The target is a bacterial protein containing a putative restriction endonuclease domain, and its sequence, possibly a single domain, is: MMVANPTRHYTLEEYFELERRDEERYEYWNGEVFCMSGVSPEHDQIESNLNFHLRNKLAGRNCRVFLANMRIKVPSAPPYRYADLSALCGEARFEKIGGVDALTNPSLIIEVLSESTEAYDRGDKFTHYKSVPTFSEYLLIAQHRPHVTQFVKQDEGSWLQHEFNDLNAALNLVSLGCELTMTEVYQNITFDENAPPYNLRPSS

The starting binder is a nanobody (VHH) of 116 residues: EVQLVESGGGLVQAGGSLRLSCAASGSIASADIVGWYRQAPGKQRVVVASINNNGLTAYSNSVKGRFTISRDNAKNTVYLQMNSLKPEDTAVYYCWLDFSNYEFYWGQGTQVTVSS

The two are predicted to dock like this:
Amino acid sequence: MMVANPTRHYTLEEYFELERRDEERYEYWNGEVFCMSGVSPEHDQIESNLNFHLRNKLAGRNCRVFLANMRIKVPSAPPYRYADLSALCGEARFEKIGGVDALTNPSLIIEVLSESTEAYDRGDKFTHYKSVPTFSEYLLIAQHRPHVTQFVKQDEGSWLQHEFNDLNAALNLVSLGCELTMTEVYQNITFDENAPPYNLRPSS
Amino acid sequence: EVQLVESGGGLVQAGGSLRLSCAASGSIASADIVGWYRQAPGKQRVVVASINNNGLTAYSNSVKGRFTISRDNAKNTVYLQMNSLKPEDTAVYYCWLDFSNYEFYWGQGTQVTVSS
Repeated sequence: MMVANPTRHYTLEEYFELERRDEERYEYWNGEVFCMSGVSPEHDQIESNLNFHLRNKLAGRNCRVFLANMRIKVPSAPPYRYADLSALCGEARFEKIGGVDALTNPSLIIEVLSESTEAYDRGDKFTHYKSVPTFSEYLLIAQHRPHVTQFVKQDEGSWLQHEFNDLNAALNLVSLGCELTMTEVYQNITFDENAPPYNLRPSS
Repeated sequence: EVQLVESGGGLVQAGGSLRLSCAASGSIASADIVGWYRQAPGKQRVVVASINNNGLTAYSNSVKGRFTISRDNAKNTVYLQMNSLKPEDTAVYYCWLDFSNYEFYWGQGTQVTVSS
């Protein structure tokens, strides 16, 4: 069957060669390769805020924060995935996959949502991250309204969801043992004052 | 390896001001985050103020509005201006650097004592 304008099918070795030679980041799924596009100024500012505030809170503790170029080994979606941020307390462990390092033991993963990725980040990507043995906390951060969704793994393998929509609210990051405020997440972010109000029920 | 030496501590009356300095033996320009902790007697160290290489700052709620952090990369020095000091600010103040490669450096500390 001929598909109009199809992407070519990649072997895993062809994917690794692309990743070794190209400055762009790619993800692999069932022979398909997906380019990780550039980010908006708001996305970039949120990532910078997270890196700064989390590393500040974790200073002097045996904890690590990794940024968007760190590969995460995701057993159910080989070879690996890219998150906007990942973190853990304890010894960071790595595995060579296709000649590059991939983090194997994050406890916290954070994705900053875009229109093109939100359904994937909320759905299949989250499901794949659950195959990471240490993964216990997931944040989804909206760019254009003060809104954060937090998922925390429970003893029986279920996940508890919290939502935060007030700039005065604070999140307890269970996996890291620290507090992150909505003002910190959104530092130097300007929201459109003419947008309709976003009035979610407080998660406290 | 980077060595950090804090100075500017001392005894001051409540309401007074001090300026702490932290001199680094090497370049701080590649330190992503620089900051100050304090540790009061019998308490854990807590972060007081920090600043990144883009000028983003963070302050603990107890010092916000009274303390100002700054960095001078040309002089390899981090400063903490402490105004409106309270007895609760009495602690050993430590400078720290956090390099992007996760190398952390801590100073020996300088004592600040605020008398009532």

The site on the target comprises a helix carrying Asn51, Phe52, Arg55 and Asn56, the loop from Ala59 to Arg61, the strand from Cys63 to Phe66, and a separate loop bearing Gln187. Numbering is sequential along each chain and follows no antibody scheme. All structures, and every gain or loss in binding, are computed predictions that no experiment has checked. Each step makes one replacement in the nanobody and is compared with the best design so far, called the reference.

The first step, S50Y in CDR2, makes predicted binding far weaker. Ser50 lies against target Phe52 and hydrogen bonds to target Asn56, whereas the tyrosine variant cannot be placed reliably on the target. The ring is probably too large for the space that serine occupies, and the starting design remains the reference.

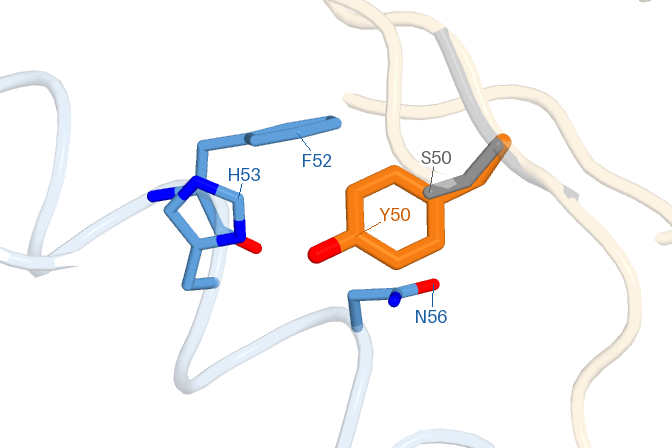
S50Y is overlaid on the earlier pose, with the old side chain gray, the new one orange, and target Phe52, His53 and Asn56 blue. Each close-up shows one of several predicted models, with close polar atoms joined by dashes; a bond that most other predictions lack is treated as absent in the text.

With I33E in CDR1, the modelled interface deteriorates sharply. Ile33 rests on target Phe52 and Arg55, and no dependable complex emerges with glutamate. Although an acid might pair with the arginine, the cost of burying a charge beside the phenyl ring plausibly dominates.

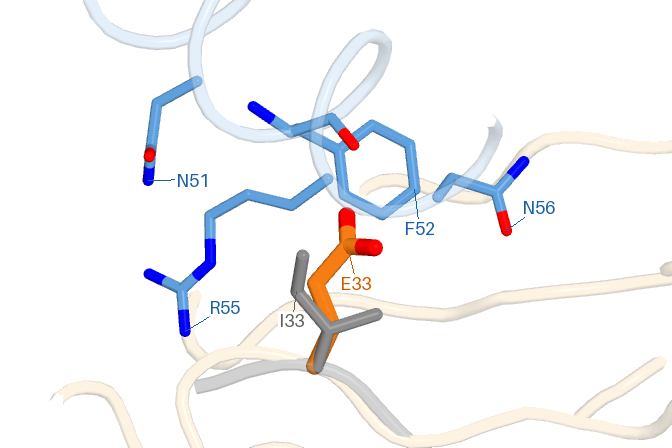
I33E is overlaid on the earlier pose near target Phe52 and Arg55.

Y102G in CDR3 leaves predicted binding about the same. Tyr102 lies along target Arg55 and Arg64 and hydrogen bonds to the backbone of target Val65, while glycine keeps no lasting contact. The contacts do not explain why this loss costs so little. The reference retains tyrosine.

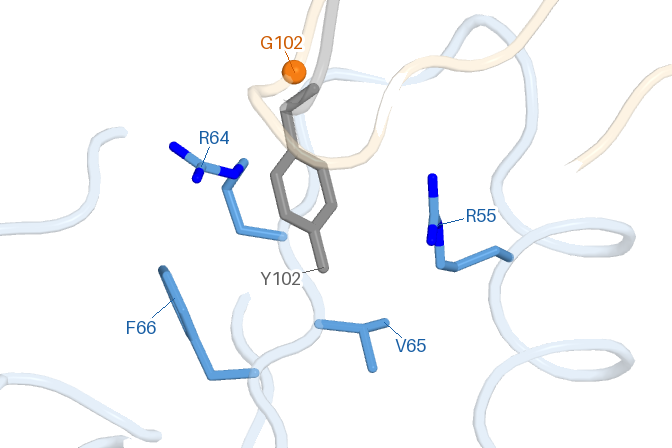
Y102G is shown with target Arg55, Arg64, Val65 and Phe66.

D32S in CDR1 also comes out level in the prediction. Asp32 forms a hydrogen bond to target Asn51 and a salt bridge with target Arg55, whereas serine only grazes the arginine. Gains elsewhere may compensate: binder Tyr37 reaches target Ala59 and the backbone of target Asn56, and binder Tyr102 hydrogen bonds to Arg55. The replacement is not adopted.

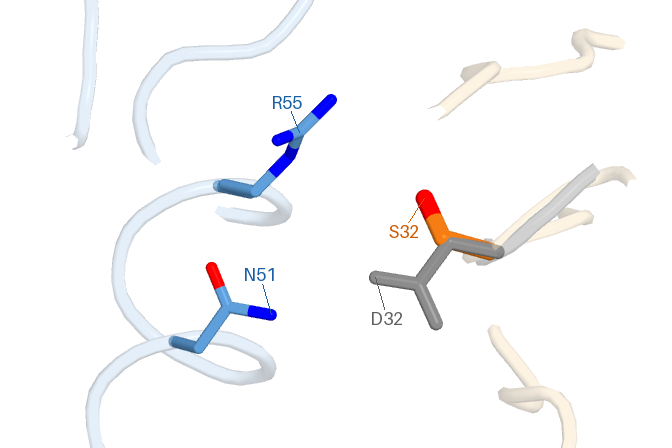
D32S is shown with target Asn51 and Arg55.

S50I gives a much poorer predicted binder. Serine's contacts with target Phe52 and Asn56 give way to a complex too uncertain to interpret. Isoleucine has no polar group to offer Asn56, and its branching close to the backbone may crowd the helix.

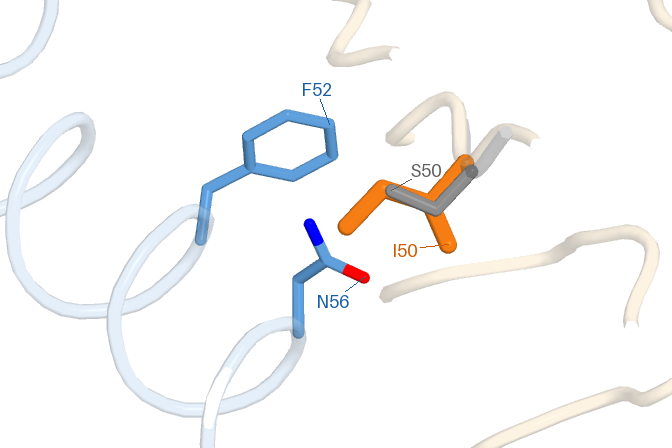
S50I is shown with target Phe52 and Asn56.

With D32Y, the modelled interaction gets stronger. Tyrosine gives up the salt bridge to target Arg55 but preserves a hydrogen bond to target Asn51. It also lies against Asn51, Phe52 and Arg55 on the helix and hydrogen bonds to the Phe52 backbone. Covering this surface with a polar-tipped ring appears to be worth more than the charge pair. This variant becomes the reference.

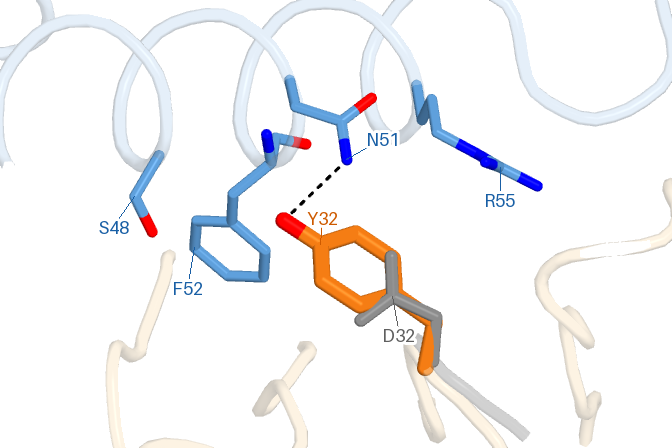
D32Y is shown with target Ser48, Asn51, Phe52 and Arg55.

D98Q in CDR3 comes out far behind in the prediction. Asp98 supplies the reference's remaining salt bridge to target Arg55, and the glutamine variant finds no convincing position on the target. Either the lost charge or the longer side chain could be responsible.

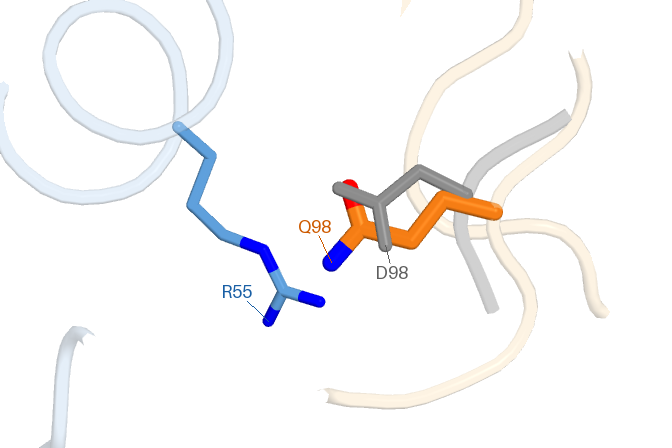
D98Q is overlaid on the earlier pose beside target Arg55.

Predicted binding is likewise far weaker with D98N. Asparagine is nearly the same size and shape as aspartate but cannot form the salt bridge with target Arg55, and again no reliable complex results. Taken together, the two amides point to negative charge as the requirement, and Asp98 stays.

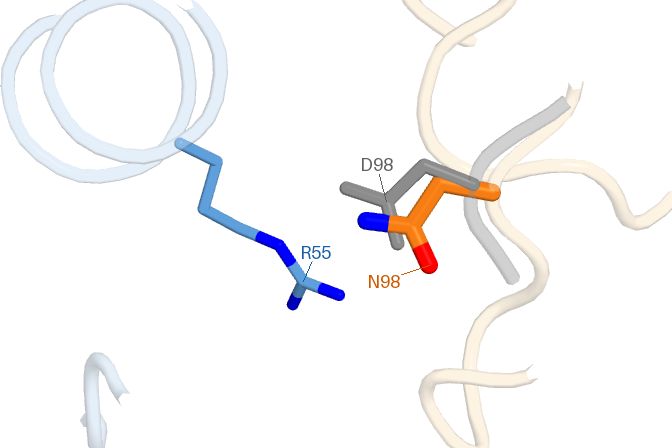
D98N is overlaid on the earlier pose beside target Arg55.

L56V in CDR2 yields a poorer predicted binder. Leucine spans target Phe52 and Gln187, whereas the shorter valine reaches only Phe52. Binder Tyr37 and Trp106 gain contact with target Ala59, but this apparently does not make up for the lost reach.

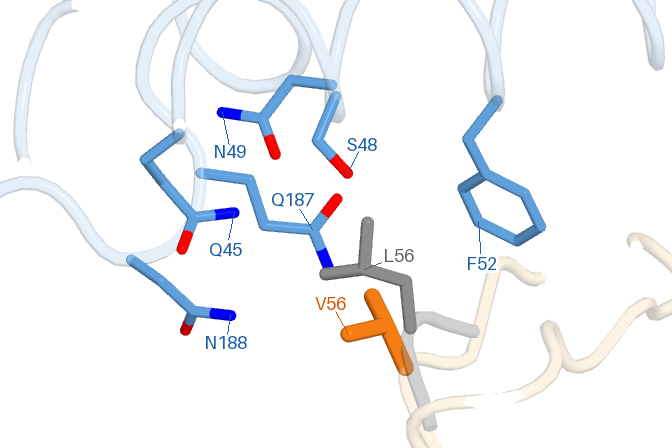
L56V is shown with target residues including Asn49, Phe52 and Gln187.

The modelled interaction also gets weaker with L56F. Phenylalanine touches target Phe52 and Gln187 just as leucine does, and binder Tyr37 and Trp106 again meet target Ala59. These contacts do not account for the decline, although a flat ring may fit less snugly. Leucine is retained.

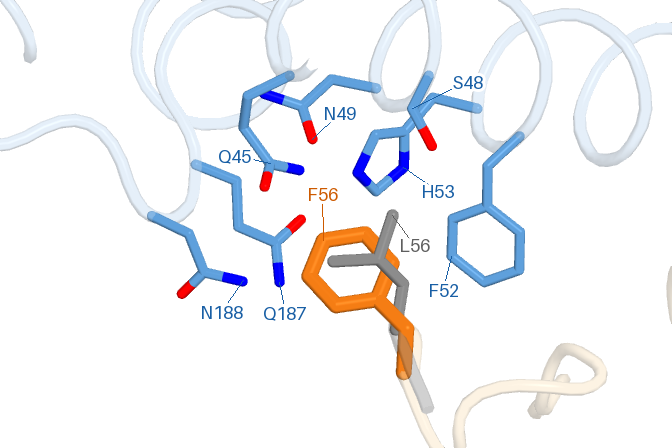
L56F is shown with target residues including Phe52, His53 and Gln187.

I33M falls behind the reference in the prediction. Isoleucine here touches only target Phe52, while methionine extends to target Arg55 and Asn56 as well. However, binder Tyr32 ceases to lie against target Asn51. The longer, more flexible chain may win its contacts at its neighbour's expense, so touching more residues need not be an advantage.

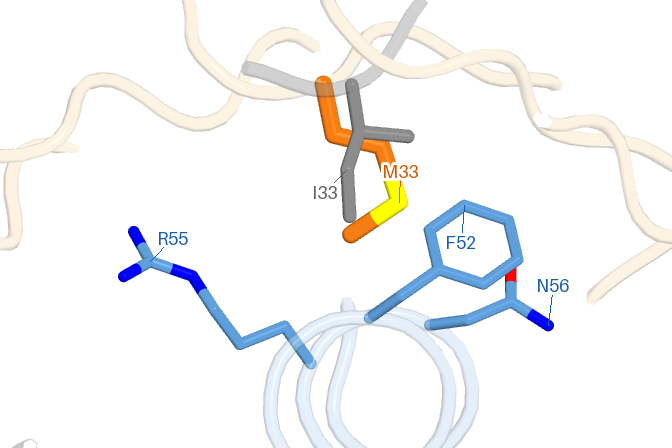
I33M is shown with target Phe52, Arg55 and Asn56.

With S50N, the modelled interface improves. Asparagine keeps serine's contact with target Phe52 and its hydrogen bond to target Asn56, and now also fits closely against Asn56. A modestly larger polar group seems to suit a space that tyrosine and isoleucine do not. Elsewhere, binder Phe99 loses its backbone hydrogen bond to target Arg55, while binder Tyr37 and Trp106 meet target Ala59, as they also do in the poorer L56V and L56F variants. The reference now carries D32Y and S50N.

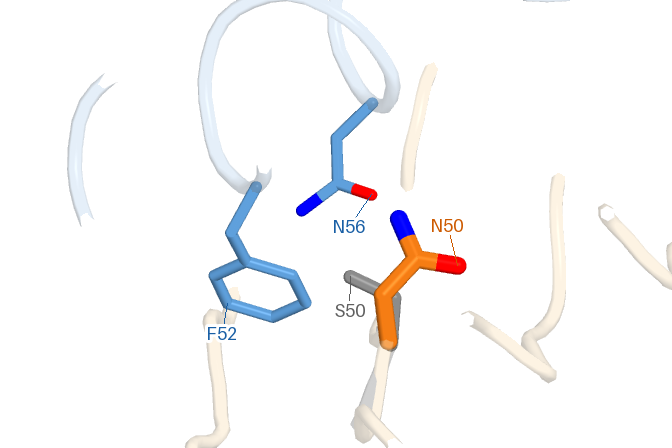
S50N is shown with target Phe52 and Asn56.

T57I in CDR2 makes no appreciable difference to predicted binding. Both threonine and isoleucine hydrogen bond to target Gln187 through their own backbone, which probably explains why the side chain matters little. Threonine remains in the reference.

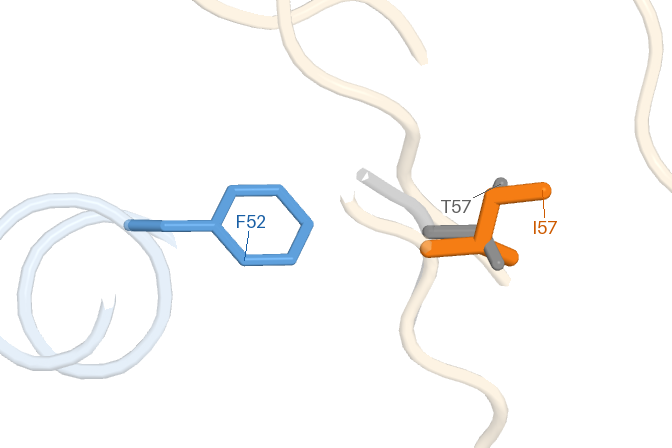
T57I is shown with target Phe52.

I51P in CDR2 produces a far poorer predicted binder. Ile51 only brushes target Phe52, yet the proline variant has no trustworthy placement. Proline restricts the backbone and removes an amide hydrogen, so it may distort the segment that presents binder Asn50 and Asn52 to the target.

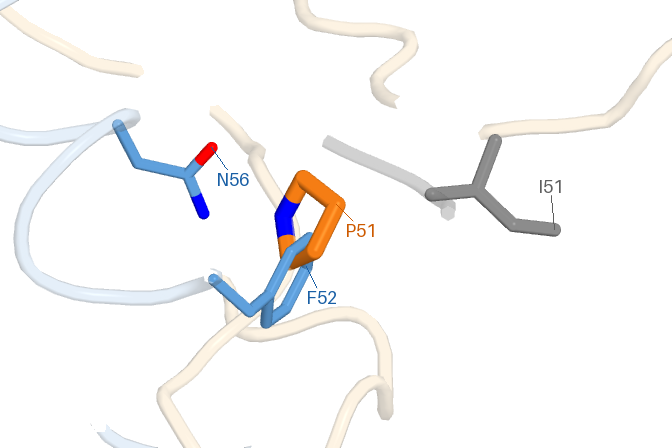
I51P is overlaid on the earlier pose near target Phe52 and Asn56.

The modelled interface deteriorates severely with L56W. Leucine's fit against target Phe52 and Gln187 is not replaced by any well-defined arrangement. The indole is probably too bulky, in keeping with the milder setback seen with phenylalanine.

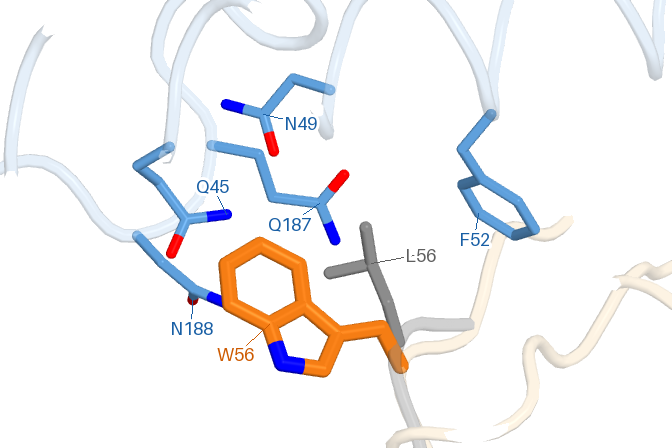
L56W is overlaid on the earlier pose near target Asn49, Phe52 and Gln187.

L56V, now made in the reference containing Asn50, leaves predicted binding far weaker. Leucine still bridges target Phe52 and Gln187, but this time the valine variant cannot be positioned with any certainty. The direction agrees with the earlier step, although the contacts do not explain the larger penalty.

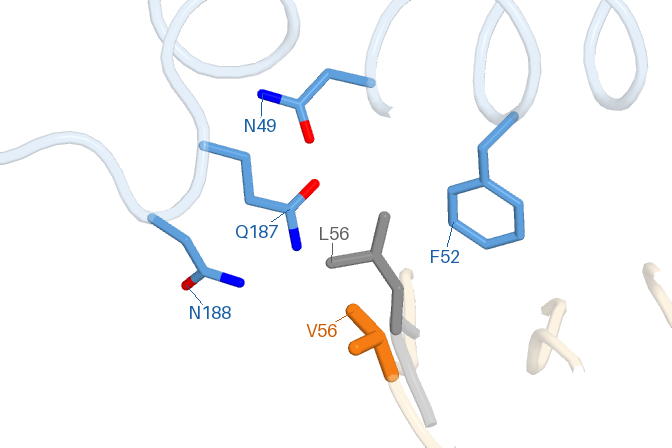
L56V is shown with target Asn49, Phe52, Gln187 and Asn188.

F104E in CDR3 comes out ahead in the prediction. Phe104 has no persistent contact with the target, whereas glutamate hydrogen bonds to the backbone of target Gly60. The backbone hydrogen bond from binder Phe99 to target Arg55 also returns. Glycine leaves its main chain accessible, so a carboxylate may help to anchor CDR3 at this loop. The replacement is carried forward.

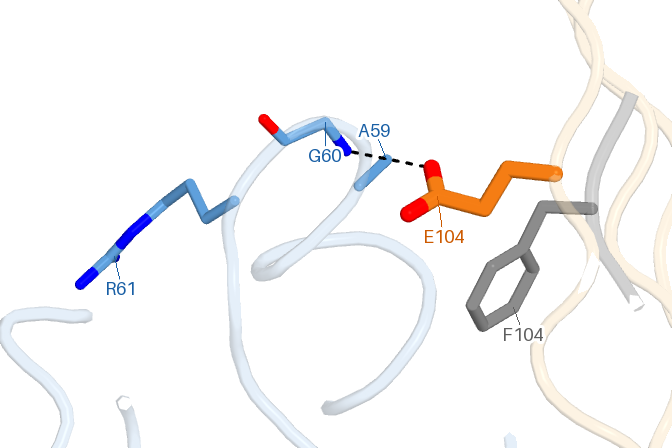
F104E is shown with target Ala59, Gly60 and Arg61.

With Y102M, the modelled interaction is essentially unchanged. Methionine lies along target Arg55, Arg64 and Val65 as tyrosine does, but lacks its hydrogen bonds to Arg55 and the Val65 backbone. Together with the glycine result, this suggests that those bonds bring little net benefit. Tyrosine is kept.

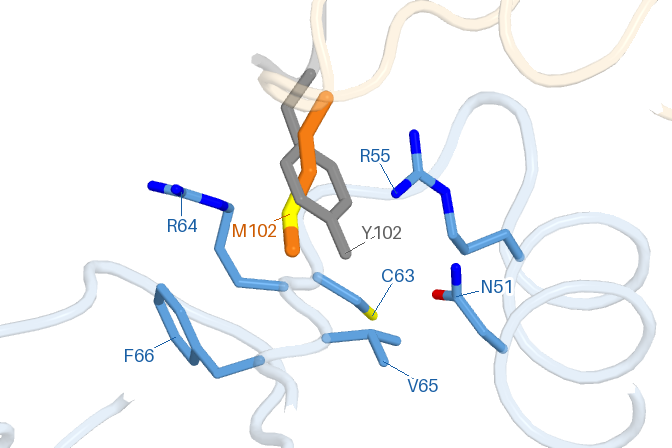
Y102M is shown with target residues including Arg55, Arg64 and Val65.

The best design overall combines D32Y, S50N and F104E, and it is a far better predicted binder than the starting nanobody, with a confidently modelled interface. Its sequence is: EVQLVESGGGLVQAGGSLRLSCAASGSIASAYIVGWYRQAPGKQRVVVANINNNGLTAYSNSVKGRFTISRDNAKNTVYLQMNSLKPEDTAVYYCWLDFSNYEEYWGQGTQVTVSS

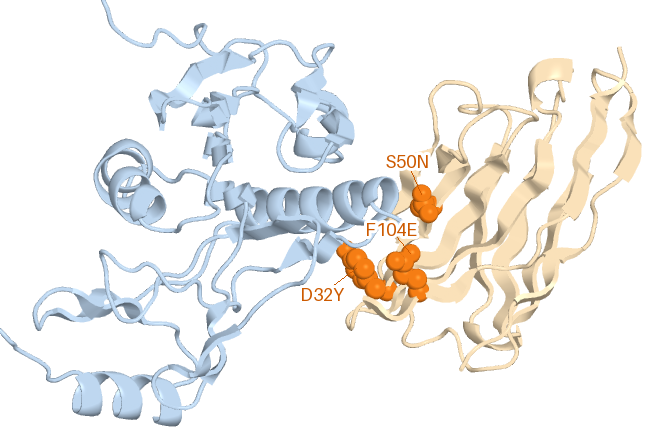
The final complex is shown with the target pale blue, the binder pale orange, and the side chains from D32Y, S50N and F104E as orange spheres.

The predictions favor a binder that surrounds target Phe52 with closely fitted side chains, here Tyr32, Ile33, Asn50, Asn52, Leu56 and Ala58. Of the residues tried, tyrosine does best at binder position 32, isoleucine at 33, and leucine at 56, where both shorter and aromatic side chains fall behind. Position 50 calls for a compact polar residue. Asparagine there stays close to target Phe52 and Asn56, although its hydrogen bond is absent from the final model.

In CDR3, the predictions favor a negative charge at position 98 opposite target Arg55, and glutamate at 104 to reach the backbone of target Gly60. Binder positions 57 and 102 tolerate the replacements tried. What the predictions disfavor is a bulky or hydrophobic residue at 50, an acid or a longer flexible chain at 33, proline at 51, a change of size at 56, and a neutral amide in place of Asp98.